# Shaping a minibinder against a bacterial DUF1573 protein

A phenylalanine sits at the heart of this site on a bacterial DUF1573 domain-containing protein. It lies in a strand that pairs with a strand of the 80-residue binder. All structures and binding effects described here are computed, not measured.

Target: MARGKVTHRYPIRNAGTEPISIRKIYTSCMCTTAALVKGGKTSEAYGMPGHTPIPTINVPMNPKEEAFIEVIFDPAAHGPAGVGPIERVVTIENSAGPPLELAFAALVSP

Starting binder: QTLRELIAEAERLLESGDASEEELREIFRRIAEAAPEGIDLVDEEGGAISFSVRDGVLVFWMRRSSLPRFRELIRALLRQ

Here is the predicted structure of the unmutated complex.
Amino acid sequence: MARGKVTHRYPIRNAGTEPISIRKIYTSCMCTTAALVKGGKTSEAYGMPGHTPIPTINVPMNPKEEAFIEVIFDPAAHGPAGVGPIERVVTIENSAGPPLELAFAALVSP
Amino acid sequence: QTLRELIAEAERLLESGDASEEELREIFRRIAEAAPEGIDLVDEEGGAISFSVRDGVLVFWMRRSSLPRFRELIRALLRQ
């Protein structure tokens, strides 16, 4: 039986003193998408490079601005091969320097 | 049973592949009852670890930098 998707919103914030821009958002697996939630709006969902296109976006984040990264995990995406413990990473490339890297670890039952 | 014991049992059942869906749902339900608000772990990077339980799936959400510490925590919990 296919299971429903699991959703989580990671809070993010520009804690610095200069404006930054969010450039790319992508995931380590086709089972996982990520979207930017800012100002009451949710972006399109971004997936795995090589499986879906990953556009360069230029979303500004002014100092102290807050947003969320909404991650949706589909435990059924790989069928039986997706059963068991997994770890996945979501990457947010930005203008401030090194990417922000979010992760989850999951236990998926048969 | 403690949350630690429940997570260990769930991992064992998932790795074995022999557990019925009903058994897994029961373990996950008990985990949710033991920690309904999630597990917050303090680390020097200010990250928190939380969790979600849904239909035979247990997910822990964190910063990537927290994965090594999370793995150590899970291993420690599984020992006792």

That phenylalanine is the target's Phe104, contacted by the binder's Val59 and Trp61. Each trial makes substitutions in the baseline, the best binder so far, which is replaced only after a predicted gain.

## The binder's strands and their neighbors

Trial 1 changes Arg54 to Ile, Val59 to Ile and Leu67 to Ala. Arg54 contacts target Gly4, Lys5 and Val6; Val59 nestles among target Val6, Phe73, Phe104 and Ala106; helical Leu67 meets target Glu87 and Ala103. The result is a large predicted loss, with no reliable placement of the binder. Crowding at 59 and lost contact at 67 are both plausible causes.

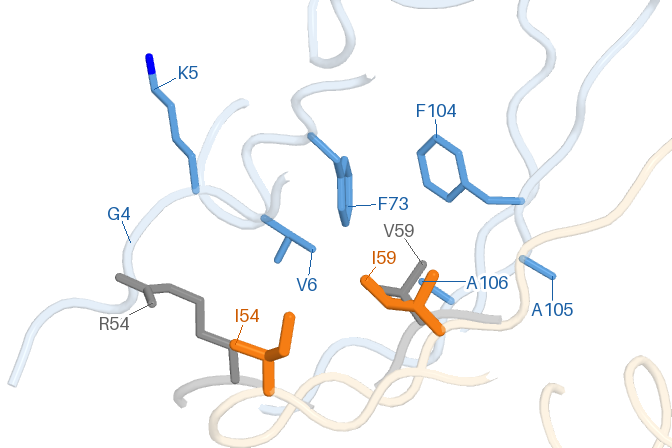
Val59 to Ile and Arg54 to Ile near target Val6 and Phe104, with old side chains gray, new ones orange and target residues blue. Throughout, dashed lines are the polar contacts of just the one model drawn; the text follows the consensus of the predictions, so the two can differ.

Trial 2 makes Ser52 to Pro and Leu58 to Gln. Ser52 grazes target Val6 and Thr7, while Leu58 rests on target Leu107 and pairs with its backbone. This variant is predicted to bind far worse, and its position is uncertain. Proline lacks a backbone NH and may disrupt the binder's first strand.

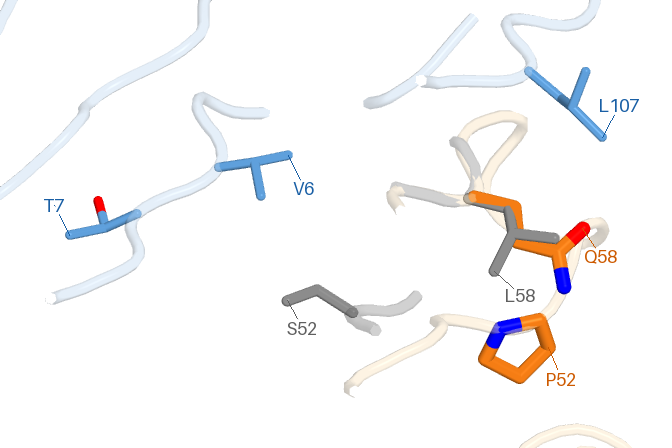
Leu58 to Gln and Ser52 to Pro, with target Val6, Thr7 and Leu107.

Trial 3 combines Val59 to His, in the hydrophobic patch around target Phe104, with Arg63 to Lys, which rests against target Leu100. A large predicted loss follows, without a dependable model of the complex. A polar ring probably suits that patch poorly.

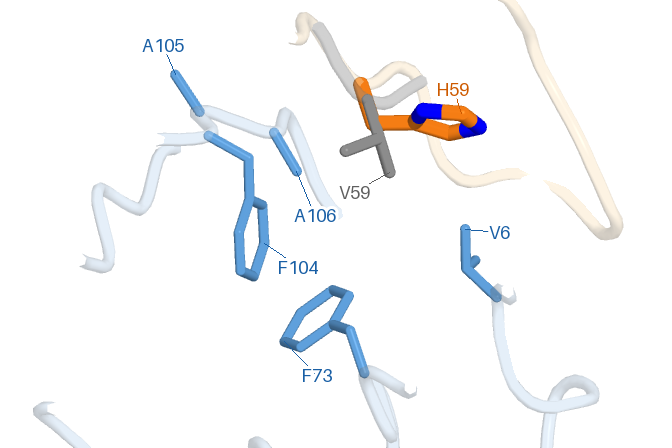
Val59 to His among target Val6, Phe73, Phe104 and Ala106.

Trial 4 introduces Arg54 to Asp, Gly56 to Leu and Arg63 to Lys. The arginines contact the target's Gly4 to Val6 stretch and Leu100, respectively, and loop residue Gly56 hydrogen-bonds to target Ser109. Binding is predicted to be worse. The binder has no clear placement, so contacts cannot explain why.

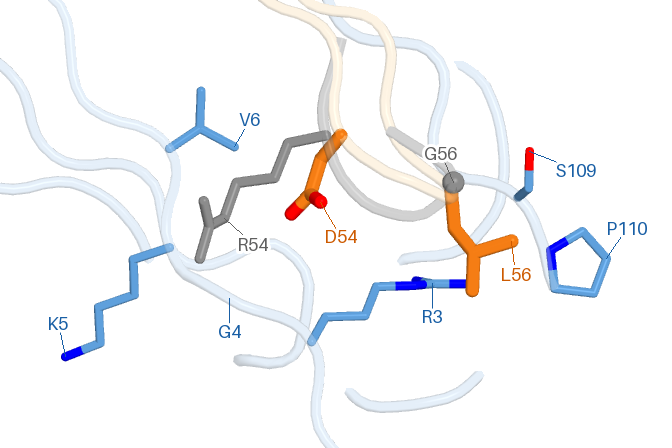
Gly56 to Leu and Arg54 to Asp near target Lys5, Val6 and Ser109.

Trial 5 makes Phe60 to Asp and Met62 to Ile, whose backbones pair with target Ala105 and Ala103, respectively. The predicted loss is large, and no trustworthy arrangement emerges. Aspartate is a poor strand former and may undermine the pairing.

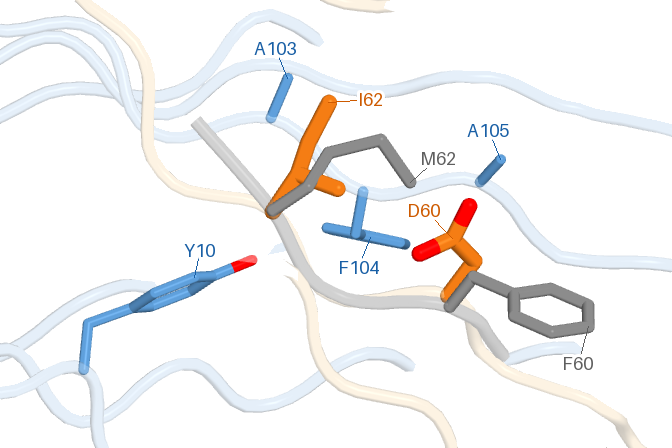
Met62 to Ile and Phe60 to Asp beside target Ala103 to Ala105.

Trial 6 takes Phe60 to Ala and Phe70 to Leu. Both meet target Ala105, Phe60 through its backbone and helical Phe70 through packing. The design is predicted to bind worse. Ala60 keeps the backbone bond, but Leu70 only brushes Ala105. Removing the rings may hollow out the support behind the strand.

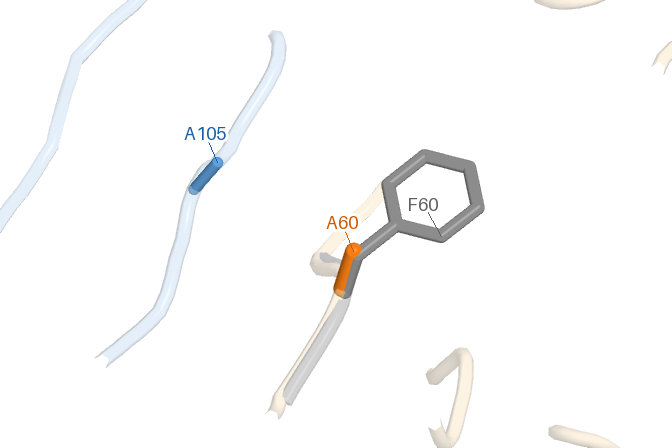
Phe60 to Ala opposite target Ala105.

In trial 7, the substitutions are Val57 to Trp and Phe60 to Met. Val57 fits against target Val6, Pro75 and Val108, and Phe60 pairs with target Ala105. Predicted binding is much worse, with the docking unresolved. Tryptophan may be too big for valine's space.

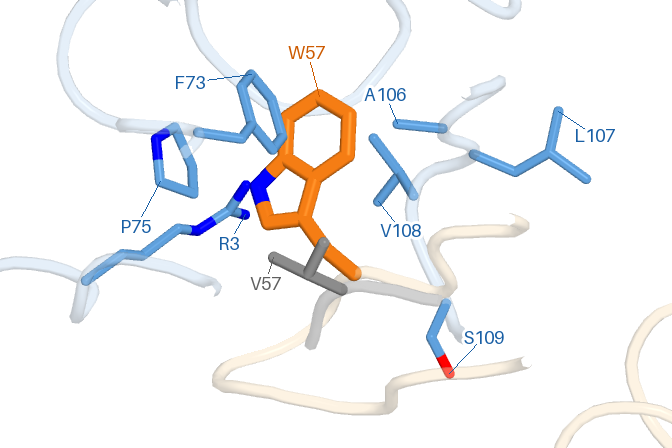
Val57 to Trp near target Phe73, Pro75 and Val108.

Trial 8 changes Val59 to Pro, beside target Phe104, and Met62 to Tyr, against target Ala103. It brings a large predicted loss and no credible binding geometry. Proline in mid-strand probably distorts the pairing, although tyrosine's bulk could contribute.

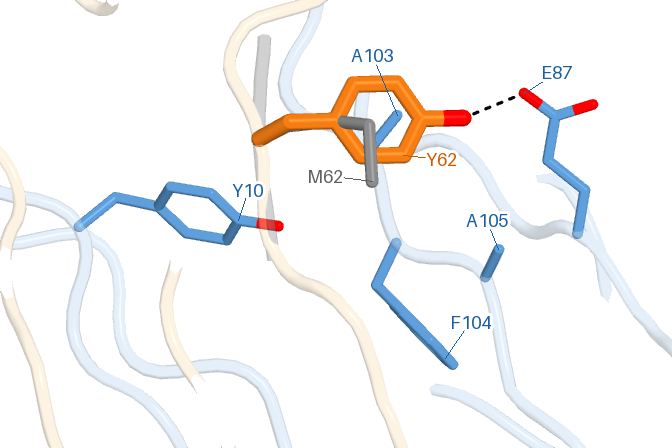
Met62 to Tyr near target Tyr10, Glu87 and Ala103.

## The flanks of the paired strands

Trial 9 makes Met62 to Leu and Arg71 to Trp. Met62 lies on target Ala103, and helical Arg71 forms a salt bridge with target Glu87. The outcome is a predicted loss. Trp71 spreads over target Pro85, Ile86, Glu87 and Ala105 and hydrogen-bonds to Glu87, but the charge pair is gone. Leu62 keeps only its backbone bond, and binder Leu14 and Arg63 lose their packing. The new aromatic surface apparently does not compensate.

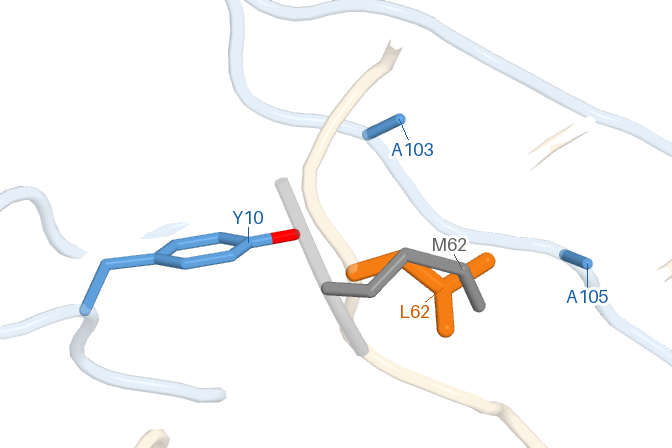
Met62 to Leu with target Tyr10, Ala103 and Ala105.

Trial 10 pairs Phe28 to Met with Arg54 to Pro. Phe28, in the second helix, skims target Ser109, while Arg54 hydrogen-bonds to the backbone of target Lys5. This binder is predicted to bind worse. Met28 reaches target Leu107, but Pro54 retains only target Val6, and binder Val59 leaves target Val6 and Phe73. Proline may shift the neighboring strand.

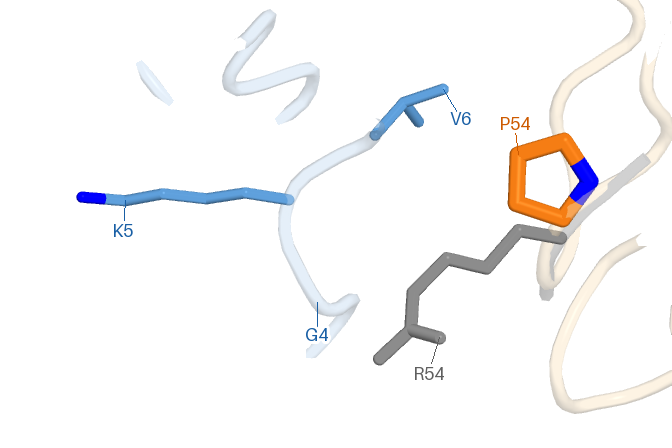
Arg54 to Pro beside target Gly4, Lys5 and Val6.

Trial 11 introduces Leu58 to Ile and Arg64 to Pro. Leu58 pairs with target Leu107. Arg64, in the third helix, touches target Val89 and holds target Glu101 by a backbone bond and a salt bridge. There is a predicted loss, and the complex is poorly defined. Proline has neither a charge nor a backbone NH, a likely explanation.

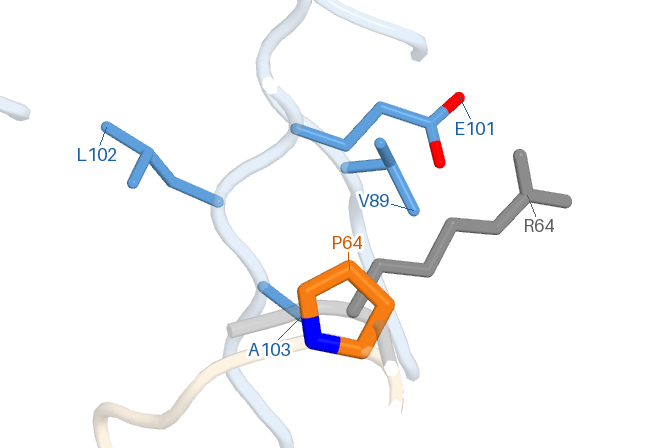
Arg64 to Pro near target Val89 and Glu101.

Trial 12 makes Gly56 to Pro and Leu58 to Gln, where the backbone bonds to target Ser109 and Leu107. The variant is predicted to bind far worse and finds no settled position. Proline may strain the turn, though glutamine has now appeared in both this loss and trial 2.

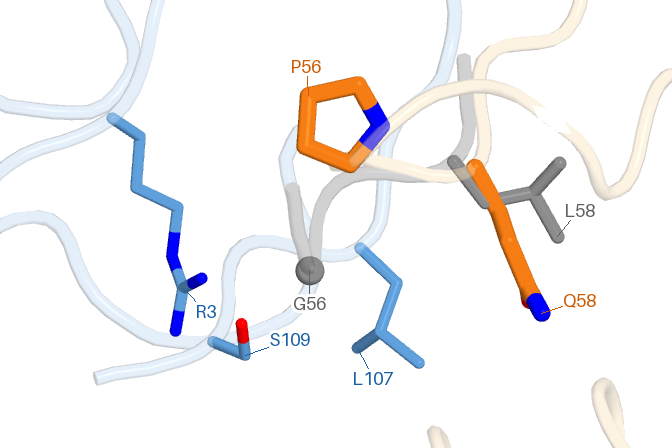
Gly56 to Pro and Leu58 to Gln, with target Arg3, Leu107 and Ser109.

Trial 13 changes Arg64 to Lys, the partner of target Glu101, and Ile74 to Phe, a helix position without steady target contact. A predicted gain makes this the baseline. Lys64 preserves arginine's interactions, Phe74 also stays off the target, and binder Leu14 loses target Ser109. These contacts do not explain the gain; phenylalanine might improve the binder's internal packing.

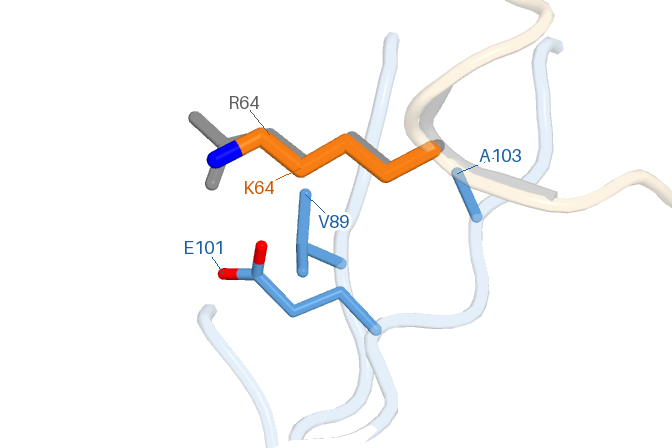
Arg64 to Lys with target Val89, Glu101 and Ala103.

Trial 14 combines Gly56 to Asp and Leu58 to Arg, whose backbones bond to target Ser109 and Leu107. The design is predicted to bind better, and both substitutions carry forward. Asp56 gives up its hydrogen bonding, Arg58 keeps its own, and some packing on target Val6 and Ala105 disappears. Farther away, binder Ile39 now pairs with the backbone of target Pro11 and Arg13 and touches target Leu100. That newly engaged loop may account for the gain, though how the substitutions recruit it is unclear.

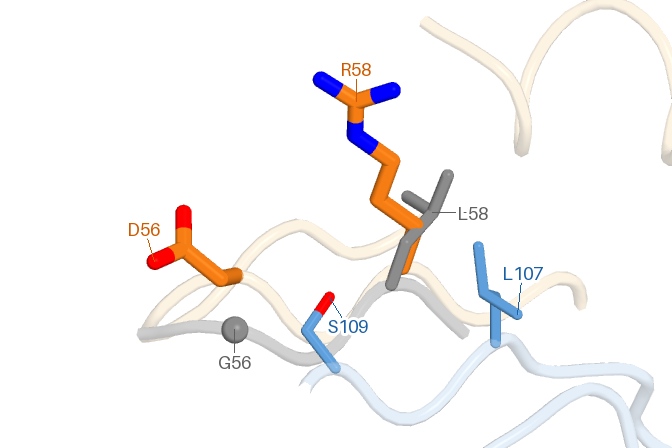
Gly56 to Asp and Leu58 to Arg near target Leu107 and Ser109.

## The loop beside target Arg13 and the adjoining sheet

Trial 15 makes Ile39 to Val, Glu72 to Arg and Leu78 to Ala. Besides its backbone pairing, Ile39 contacts target Leu100 and Leu102. In the third helix, Glu72 has no steady partner and Leu78 covers target Ala106 and Leu107. The predicted loss is large. None of the new residues holds the target, and binder Asp40 and Leu41 lose their bonds to target Ala15 and Arg13. Shortening the hydrophobic anchors may release the loop.

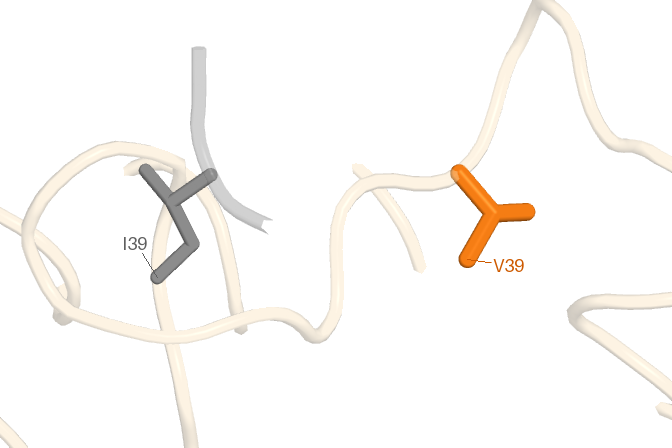
Ile39 to Val, with the old binder overlaid on the new pose and no target residue near enough to draw.

Trial 16 changes Glu37 to Gly and Gly38 to Ile, loop residues that lightly touch target Pro11 and Arg13. Predicted binding is far worse. Neither replacement keeps steady contact, and binder Ile39 loses its backbone pairing and target Leu100. Moving the flexible glycine along the chain may alter the loop's shape.

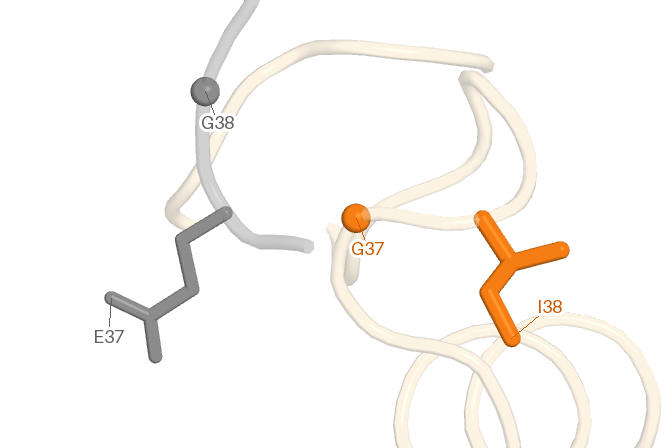
Gly38 to Ile and Glu37 to Gly, with the old binder superimposed on the new pose and no target residue within drawing range.

Trial 17 introduces Gly38 to Ile, Val42 to Asn and Arg54 to His. Gly38 skims target Pro11 and Arg13, Val42 rests on target Gly16, and Arg54 bonds to the backbone of target Gly4 and Lys5. The set gives a predicted gain and becomes the baseline. Ile38 lies against target Pro11, Ile12, Arg13 and Glu66, Asn42 hydrogen-bonds to target Asn14, and His54 meets target Val6. Binder Ser50 and Asp55 gain bonds to target His8 and Gly4. Added packing and polar pairing probably help together. Ile38 is thus workable here, suggesting that trial 16 suffered from Gly37 or from the combination.

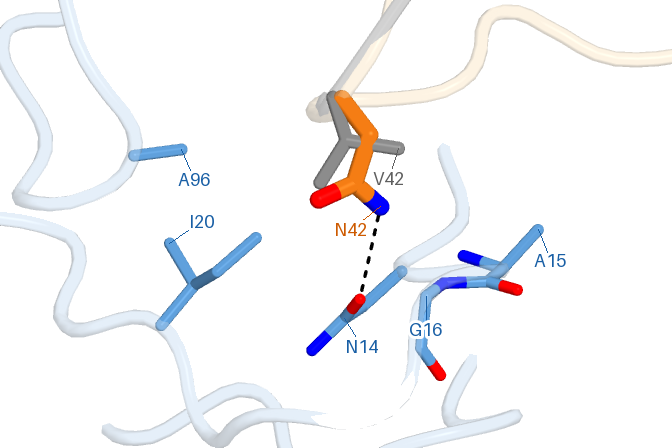
Val42 to Asn near target Asn14, Ala15 and Gly16.

Trial 18 makes Ser50 to Tyr, Met62 to Phe and Lys64 to Arg. Ser50 hydrogen-bonds to target His8, Met62 lies on target Ala103, and Lys64 contacts target Val89, Glu101 and Ala103. A large predicted loss leaves the baseline unchanged. Tyr50 touches His8 without the bond, Phe62 reaches target Phe104, and Arg64 keeps its salt bridge but leaves Ala103. Binder Ile39 and Leu41 shift their packing, so the larger rings may be displacing the loop.

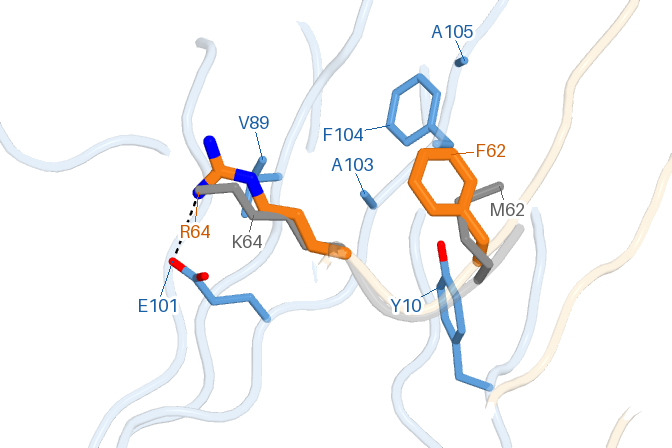
Lys64 to Arg and Met62 to Phe near target Glu101, Ala103 and Phe104.

## The whole interface

The best design comes from trial 17 and also carries the substitutions of trials 13 and 14. It is predicted to bind far better than the starting binder, and its interface is modelled with confidence.

Final binder: QTLRELIAEAERLLESGDASEEELREIFRRIAEAAPEIIDLNDEEGGAISFSVHDDVRVFWMRKSSLPRFRELFRALLRQ

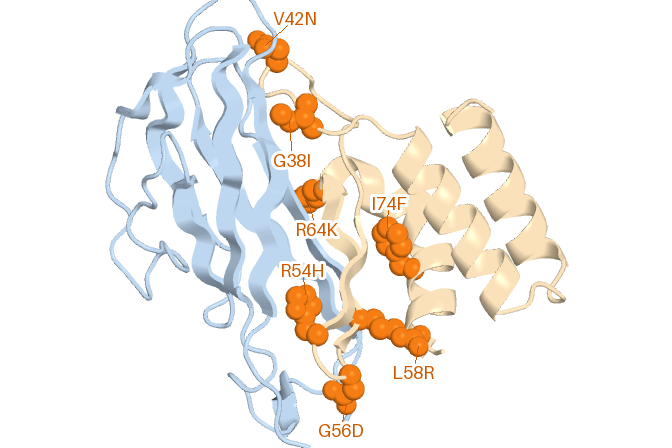
The final complex, with the target pale blue, the binder pale orange and side chains that differ from the start as orange spheres.

The predictions favor a binder whose backbone pairs with target Glu101, Ala103 and Ala105, supported by a loop paired with target Pro11 and Arg13. Along the strand, they favor compact valines at 57 and 59, Phe60 and flexible Met62. Trp61, never varied, covers target Val6, His8, Tyr10, Val71 and Phe104. In the loop, the preferred design has hydrophobic Ile38, Ile39 and Leu41, followed by polar Asn42.

Around this center, the modelled charges are complementary: binder Lys64 meets target Glu101, binder Arg71 and Arg75 meet target Glu87, and binder Asp56 meets target Arg3. Small, polar Ser50 suits target His8, and binder Leu78 covers target Ala106 and Leu107.

The predictions disfavor proline in or beside the strands, bulky rings at 50, 57 and 62, and shorter side chains at 39 and 78. Because every substitution came with others, these preferences remain inferences from combinations.